# Fitting a minibinder to an aromatic, lysine-flanked site on ribonuclease H

The site on this Caenorhabditis ribonuclease H poses a mixed chemical problem. Tryptophan and tyrosine rings sit among lysines and acidic residues, beside an exposed strand, so a binder has to cover nonpolar surface while satisfying the charges and backbone groups around it.

The target sequence is: MSKFYGVAHGFKRGVFTEWAEAKKQIDKFPQPVYKKFETEEEAQKYVDDRKPKKVESTFPESTHDTYYAVARGHSVGVFTNYNEVKEHIKNYPQPLHKKWSTLEEAIAYFHKYYEGKEEAKKAENEEKPDKSEKRESKRKADQEESVEKKKKKKF

The starting 66-residue minibinder is: MSPALEAELRDMADYMAKRYVRNGGTGGKEAVLAIAREILTPKDFRLFRLYMGDDIDAALRKYRAQ

Structure prediction before any mutation:
Amino acid sequence: MSKFYGVAHGFKRGVFTEWAEAKKQIDKFPQPVYKKFETEEEAQKYVDDRKPKKVESTFPESTHDTYYAVARGHSVGVFTNYNEVKEHIKNYPQPLHKKWSTLEEAIAYFHKYYEGKEEAKKAENEEKPDKSEKRESKRKADQEESVEKKKKKKF
Amino acid sequence: MSPALEAELRDMADYMAKRYVRNGGTGGKEAVLAIAREILTPKDFRLFRLYMGDDIDAALRKYRAQ
């Protein structure tokens, strides 16, 4: 019958008519957001409701003590003013953001969780790159354990 | 249920269990069913709940042994 998968956050956003194609966009993408619908209109609305209104392509200067990466929100990018970040995530479905002490970390988080990019190669003499979030690695990440309660991330 | 839908739901059960375990999930099949309820249509979820329980349990055991 009809089947439509809305991929709101994945390697490619959009509406897919086969699970295998939708799975390609969410497998190995950190914290993907997707849902199955009976109609294309429902799936498209799901995707459109989760599209950011603005993607900030300009990053702040590396002169601050704190940076906020917003990967899912009304505006996405890297910011230095938390009061602005609060407005970027207010009433947004399934927001995703994290605080960082360096601009480089915030930019890496943004590219990883907004676009699904693996971390760029780093100089060997950077400090410890490991954190509890570990980049989640990029490779696959993992704040998605919210599946339980903390937040709802479904697959 | 058609063979195509059954294959799709089985693959989704495996994928959902994998991501649940990789995200630190410690619950059982009910946690994966809760995830599926949010992802699937009501009709497909009813079939998923009725038929995919053993697949979910097997997937959870598989990914936790890694």

The structures and binding changes described here are all computed from modelled interfaces, and none is measured.

At the start, the binder's first helix lies across target Trp19, Lys23 and Ile26. The end of its second helix and the following loop run along the target strand carrying Tyr34 and Lys36. Each step alters the running best, initially this starting design.

## Step 1: Tyr15Arg

Binding strength for the Tyr15Arg variant is predicted to be far lower than for the running best. Binder Tyr15 lies against target Trp19, Lys23, Ile26, Asp27, Tyr34 and Phe155, and hydrogen-bonds to the Ile26 backbone. With arginine, the model cannot place the binder reliably. A flexible, charged chain is probably a poor replacement for a ring on this largely nonpolar patch.

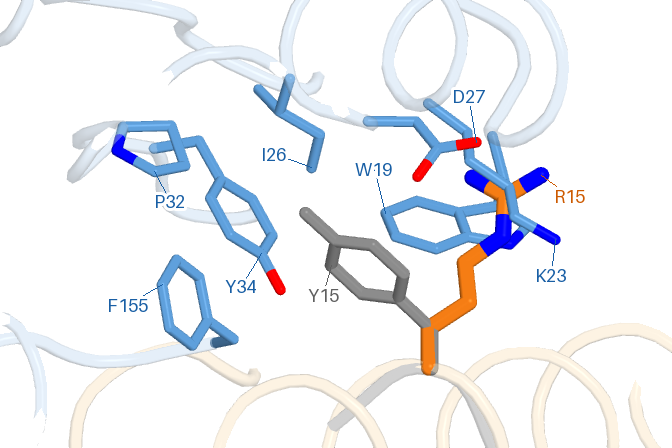
Tyr15Arg laid onto the earlier pose near target Trp19, Lys23, Ile26 and Tyr34, with the old side chain gray, the new one orange and target residues blue. Dashes in these pictures mark polar contacts in a single prediction; the description keeps to bonds found in a majority of the models.

## Step 2: Tyr15Phe and Asn23Glu

The Tyr15Phe and Asn23Glu variant is thought to leave this binder better able to bind the target. The binder settles a little differently, and Phe15 keeps target Trp19, Lys23, Ile26 and Asp27 while giving up Tyr34, Phe155 and the hydrogen bond. Binder Glu23 only brushes target Gln31, whereas the asparagine reached Glu144 and Glu145. The tyrosine hydroxyl looks dispensable, though neither substitution can be credited alone. Both are carried forward.

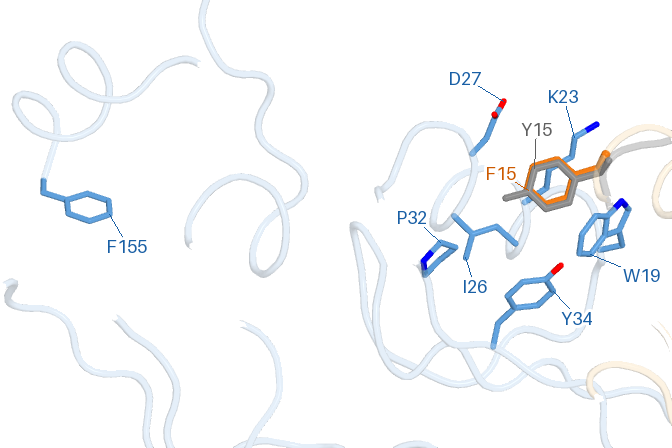
Tyr15Phe with target Trp19, Lys23, Ile26, Asp27 and Tyr34.

## Step 3: Glu8Gln

Should Glu8Gln be made, recognition of the target is expected to deteriorate sharply. Binder Glu8 hydrogen-bonds to target Tyr5, rests on Trp19 and forms a salt bridge with Lys36. Glutamine reaches all three from a shifted position, but the salt bridge becomes a neutral hydrogen bond. The two side chains are almost the same shape, so the charge is probably what matters.

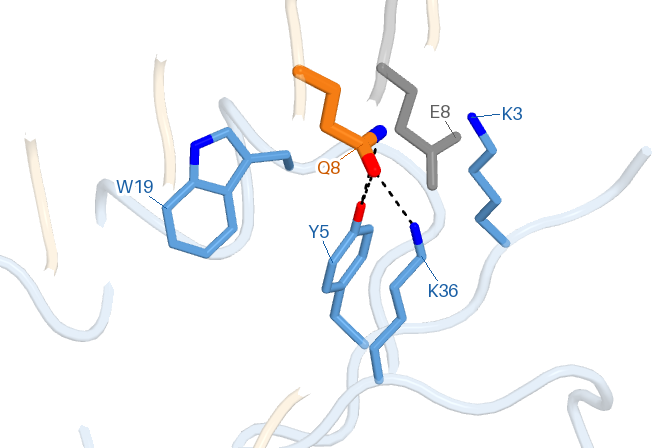
Glu8Gln with target Lys3, Tyr5, Trp19 and Lys36.

## Step 4: Leu40Lys

With Leu40Lys, the modelled interaction with the target suffers badly. Binder Leu40, in the loop, only grazes target Lys36, yet the variant has no dependable docking arrangement. Repulsion between the lysines is one plausible cause, and lost hydrophobic support for the loop is another.

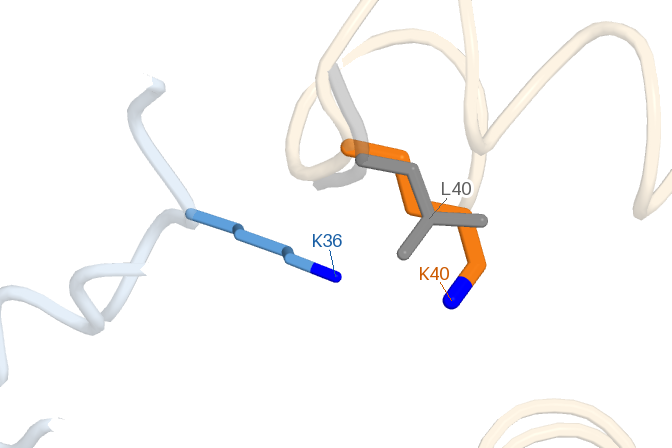
Leu40Lys with target Lys36.

## Step 5: Ile39Glu

According to the structural model, Ile39Glu greatly decreases binding to the target. Binder Ile39 leans on target Tyr34 and makes a main-chain hydrogen bond with Lys36. Glutamate keeps both and adds a hydrogen bond to Tyr34. The binder moves, however, and although its Lys18 gains a salt bridge with target Asp27, its Arg19 loses hydrogen bonds to the backbone of target Ile26 and Phe29. The new bonds probably cannot repay the cost of putting a carboxylate in place of a hydrocarbon.

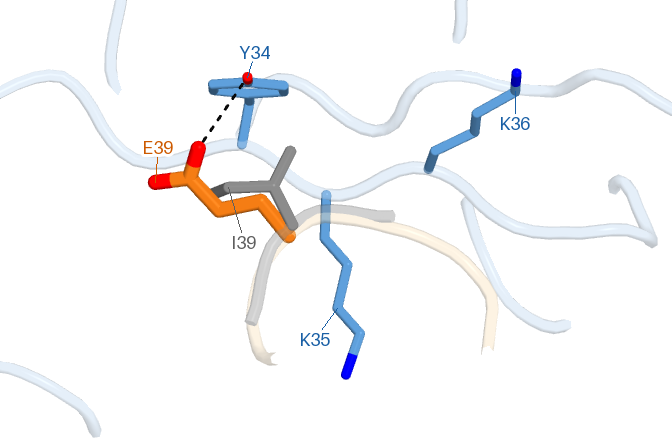
Ile39Glu with target Tyr34, Lys35 and Lys36.

## Step 6: Glu23Asn and Ile39Thr

Predicted binding strength for the Glu23Asn and Ile39Thr variant falls far below that of the running best. The restored binder Asn23 finds no lasting partner. Thr39 keeps the isoleucine's contacts, while binder Arg19 loses its bond to the target Ile26 backbone. Threonine is branched like isoleucine but smaller and more polar, which may weaken the packing, although the reversion at position 23 could contribute.

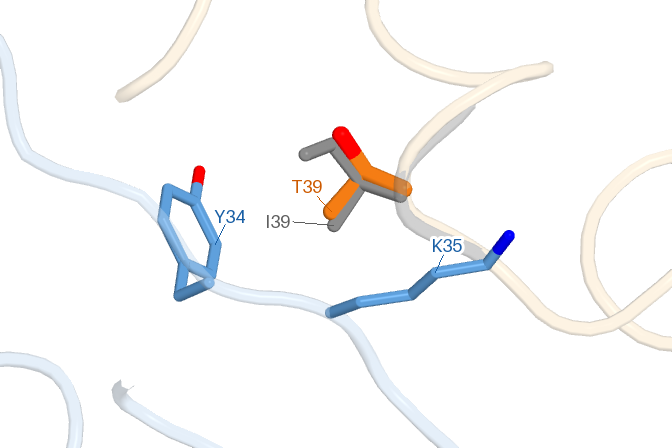
Ile39Thr with target Tyr34 and Lys35, the old binder laid onto the new pose.

## Step 7: Met12Leu and Asp44Leu

The Met12Leu and Asp44Leu variant is predicted to leave the binder much less able to bind. Binder Met12 normally sits on target Trp19, and Asp44 pairs with Lys36. The variant docks elsewhere, with Leu12 against target His111 and Lys112, and Leu44 against Glu104 and Ile107. Losing the salt bridge or the methionine's flexible fit could each unsettle the original arrangement.

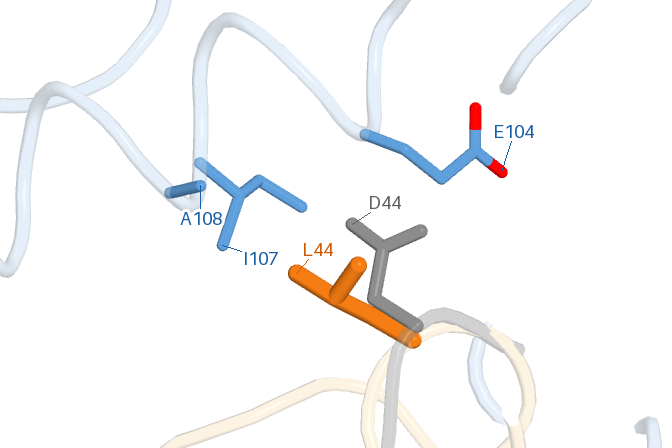
Asp44Leu with target Glu104, Ile107 and Ala108, the old binder laid onto the new pose.

## Step 8: Phe15His and Glu38Asp

With Phe15His and Glu38Asp, computed recognition of the target deteriorates markedly. Binder His15 still meets target Trp19, Ile26 and Asp27 but loses Lys23. Both it and binder Arg19 gain hydrogen bonds to target Asp27. Binder Asp38 retains the glutamate's backbone bond with target Lys35. I suspect the smaller, more polar ring, though the pair does not isolate it.

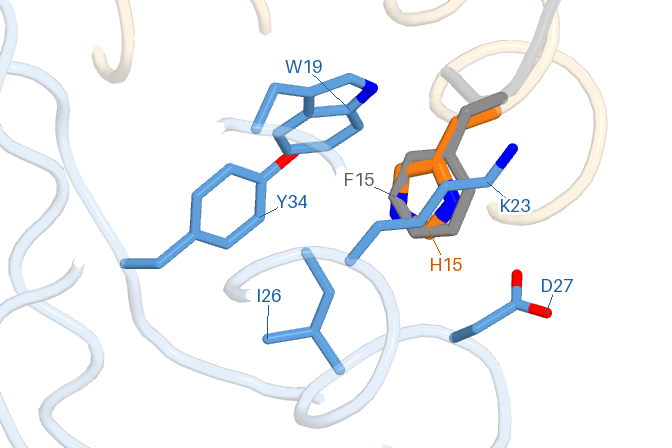
Phe15His with target Trp19, Lys23, Ile26, Asp27 and Tyr34.

## Step 9: Ile39Asn

For Ile39Asn, the predicted interaction suffers heavily. Asparagine preserves the contact with target Tyr34 and the main-chain bond with Lys36, but the binder slides and its Thr41 leaves Lys36. Glutamate, threonine and asparagine all keep that main-chain bond in variants that fare poorly, suggesting that position 39 also needs a hydrophobic side chain.

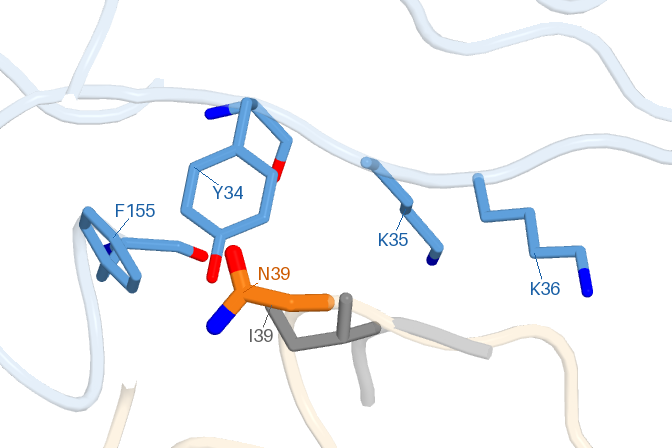
Ile39Asn with target Tyr34, Lys35, Lys36 and Phe155.

## Step 10: Glu8Trp and Thr41Trp

In the model, Glu8Trp with Thr41Trp decreases binding severely. No convincing complex emerges. The pair removes binder Glu8's salt bridge and puts a bulky ring where Thr41 fits against target Lys36, Phe37 and Glu38. Given step 3, the lost charge could suffice, so this says little about position 41.

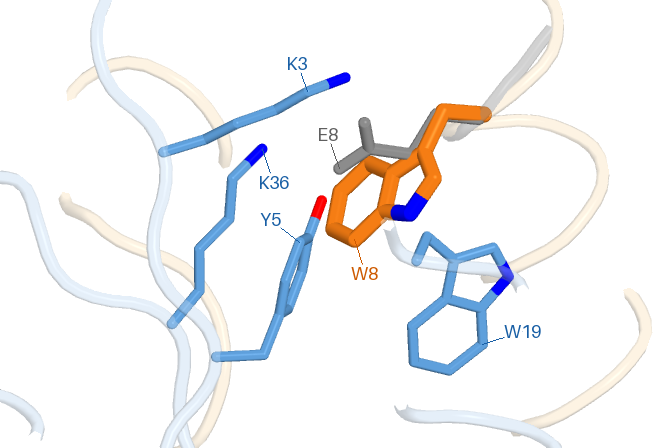
Glu8Trp laid onto the earlier pose, with target Lys3, Tyr5, Trp19 and Lys36.

## Step 11: Glu8Gly

Computed binding strength for the Glu8Gly variant is far lower than for the running best. The contacts with target Tyr5, Trp19 and Lys36 disappear and the binder repositions. Glycine may also loosen the helix, but what all the replacements here share is the missing carboxylate.

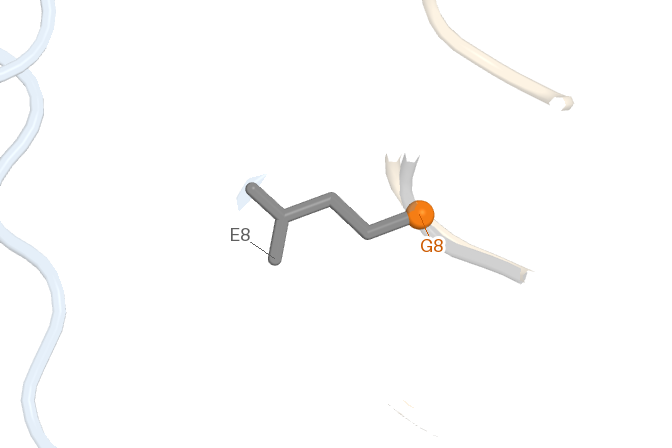
Glu8Gly, the old binder laid onto the new pose, with no target residue close enough to draw.

## Step 12: Leu5Ala

The Leu5Ala variant is thought to leave the binder less able to bind. Binder Leu5 skims target Lys36, and alanine falls short of it. So light a contact hardly explains the loss, and the leucine may also support the binder's own packing.

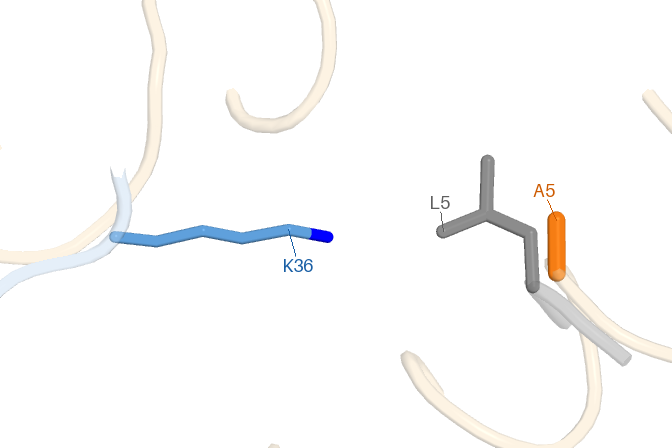
Leu5Ala with target Lys36.

## Step 13: Leu40Phe and Asp44Ser

Should Leu40Phe and Asp44Ser be made, recognition is predicted to deteriorate. Binder Phe40 makes fuller contact with target Lys36, while Ser44 trades the Lys36 salt bridge for a hydrogen bond to target Glu38. As the binder adjusts, its Met12 gains target Tyr5 and its Thr41 loses Lys36. The missing charge is a likely culprit, as in step 7, but Asp44 is not changed alone in either.

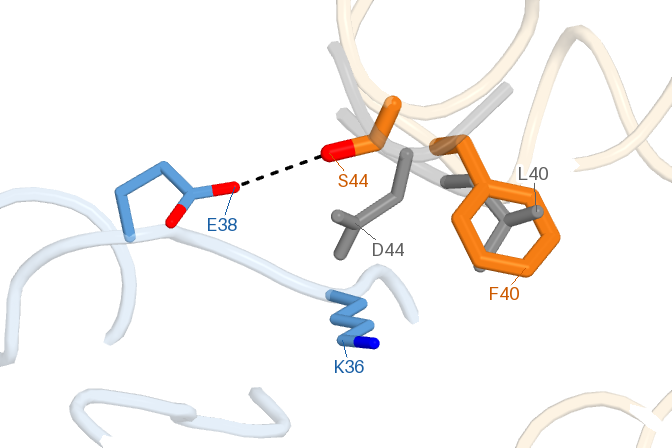
Asp44Ser and Leu40Phe with target Lys36 and Glu38, the old binder laid onto the new pose.

## Step 14: Asp11Glu and Arg19Ala

With Asp11Glu and Arg19Ala, the modelled interaction suffers. Binder Glu11 still touches target Trp19 but loses the aspartate's hydrogen bond to it and the salt bridge with Lys23. Ala19 gives up the arginine's hold on target Ile26, Phe29 and Pro32. In the altered geometry, binder Met12 reaches target Tyr5 and Glu8 comes off Trp19. Either set of lost polar contacts could be responsible.

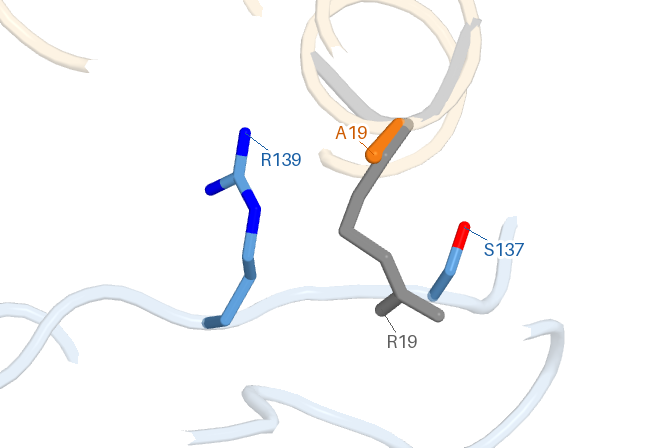
Arg19Ala with target Ser137 and Arg139, the old binder laid onto the new pose.

## Step 15: Thr41Pro

According to the structural model, Thr41Pro increases binding. Proline stays against target Lys36 and Glu38 and lets go of Phe37, while neighboring binder Leu40 now sits properly against Lys36. Its ring restricts the backbone and may hold the loop in a shape that suits the target strand. The substitution joins the running best.

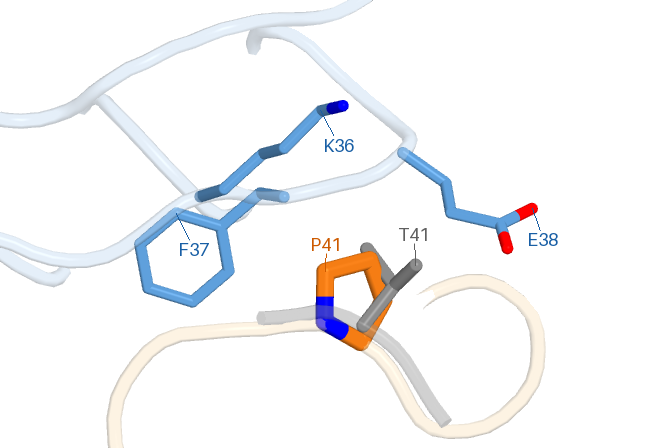
Thr41Pro with target Lys36, Phe37 and Glu38.

## Step 16: Arg19Gln and Lys43Ser

Predicted binding strength for the Arg19Gln and Lys43Ser variant is about level with the running best. Binder Gln19 only skims the target from Ile26 to Pro32, losing the arginine's Phe29 backbone bond and its packing against Pro32. Ser43 hydrogen-bonds to target Glu38, which the lysine merely grazed. Binder Phe15, Lys18 and Glu38 also gain contacts with target Tyr34, Asp27 and Lys35 respectively, perhaps compensating. Neither substitution is kept.

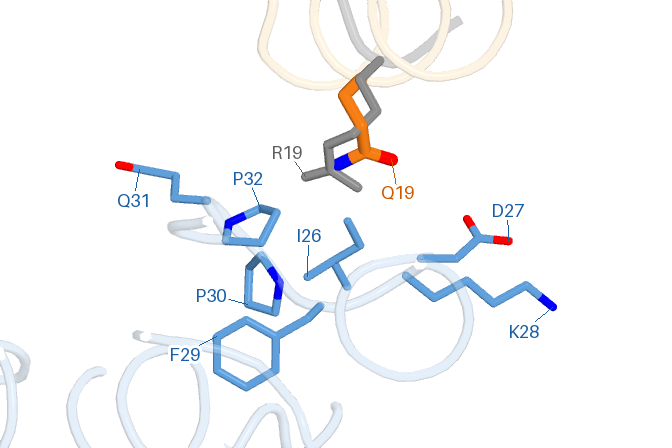
Arg19Gln with the target stretch from Ile26 to Pro32.

## Step 17: Gly53Pro

The Gly53Pro variant is expected to leave the binder about as able to bind as before. This position in the binder's third helix makes no persistent target contact with either residue, which probably explains the tolerance. Glycine stays.

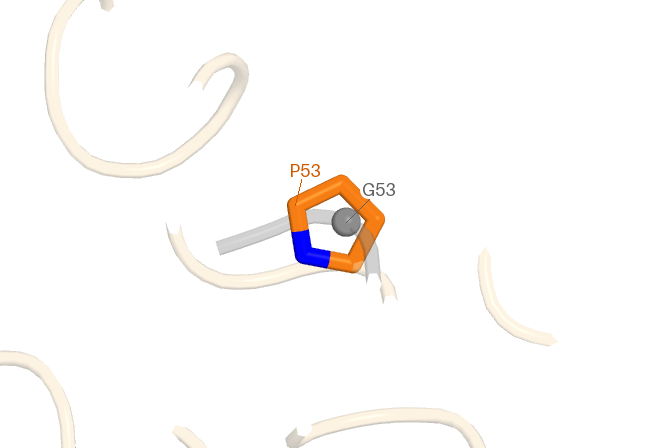
Gly53Pro, with no target residue close enough to draw.

## Step 18: Lys43Ser

With Lys43Ser alone, predicted recognition continues essentially unaltered. Serine again hydrogen-bonds to target Glu38, but a bond at the interface's edge probably gains little over bonding to water. Since it is neutral alone, Arg19Gln probably costs little in step 16. Binder Lys43 stays.

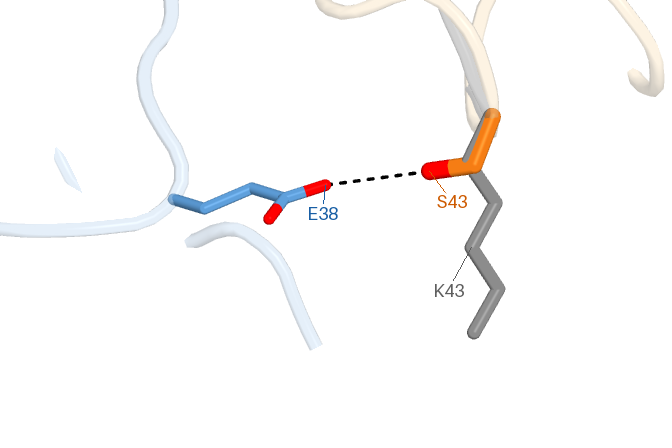
Lys43Ser with target Glu38, the old binder laid onto the new pose.

## Step 19: Lys29Arg and Lys43Ser

For Lys29Arg with Lys43Ser, the computed interaction is essentially unaffected. Binder position 29, in the second helix, keeps its charge and stays clear of the target, while Ser43 repeats its bond to target Glu38. Neither is carried forward.

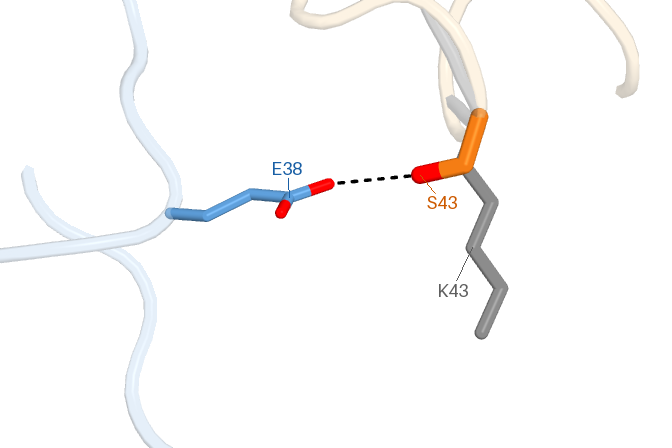
Lys43Ser with target Glu38, the old binder laid onto the new pose.

## The resulting design

The overall best carries Tyr15Phe, Asn23Glu and Thr41Pro. It is predicted to bind far better than the start, with a confidently modelled interface.

Its sequence is: MSPALEAELRDMADFMAKRYVREGGTGGKEAVLAIAREILPPKDFRLFRLYMGDDIDAALRKYRAQ

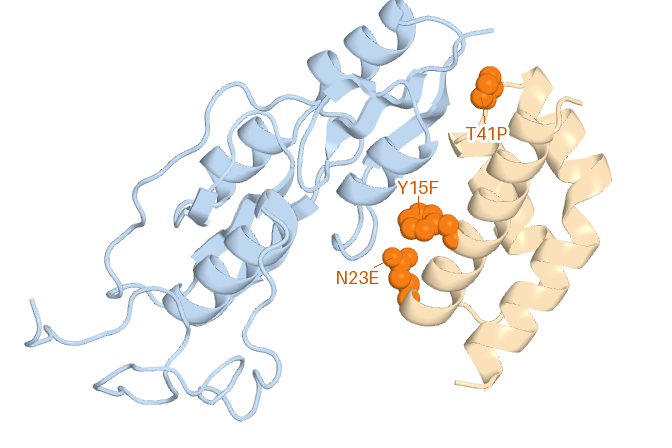
The final complex, with the target pale blue, the binder pale orange and side chains that differ from the start as orange spheres.

## What this target wants

The predictions favor two hydrophobic anchors: a nonpolar aromatic ring at binder position 15, against target Trp19 and Ile26, and isoleucine at 39, against Tyr34, with its backbone bonded to Lys36. They also favor acidic partners for the target's lysines. The clearest case is binder Glu8 with Lys36. The evidence for Asp44 with Lys36, Asp11 with Lys23 and Met12 on Trp19 comes only from paired substitutions.

Around target Lys36, the model prefers leucines at binder positions 5 and 40 and proline at 41. Binder positions 19, 29, 43 and 53 tolerate some change. The predictions argue against neutralizing Glu8, placing lysine at 40, or trading either hydrophobic anchor for a small polar or charged side chain, even one that adds a hydrogen bond.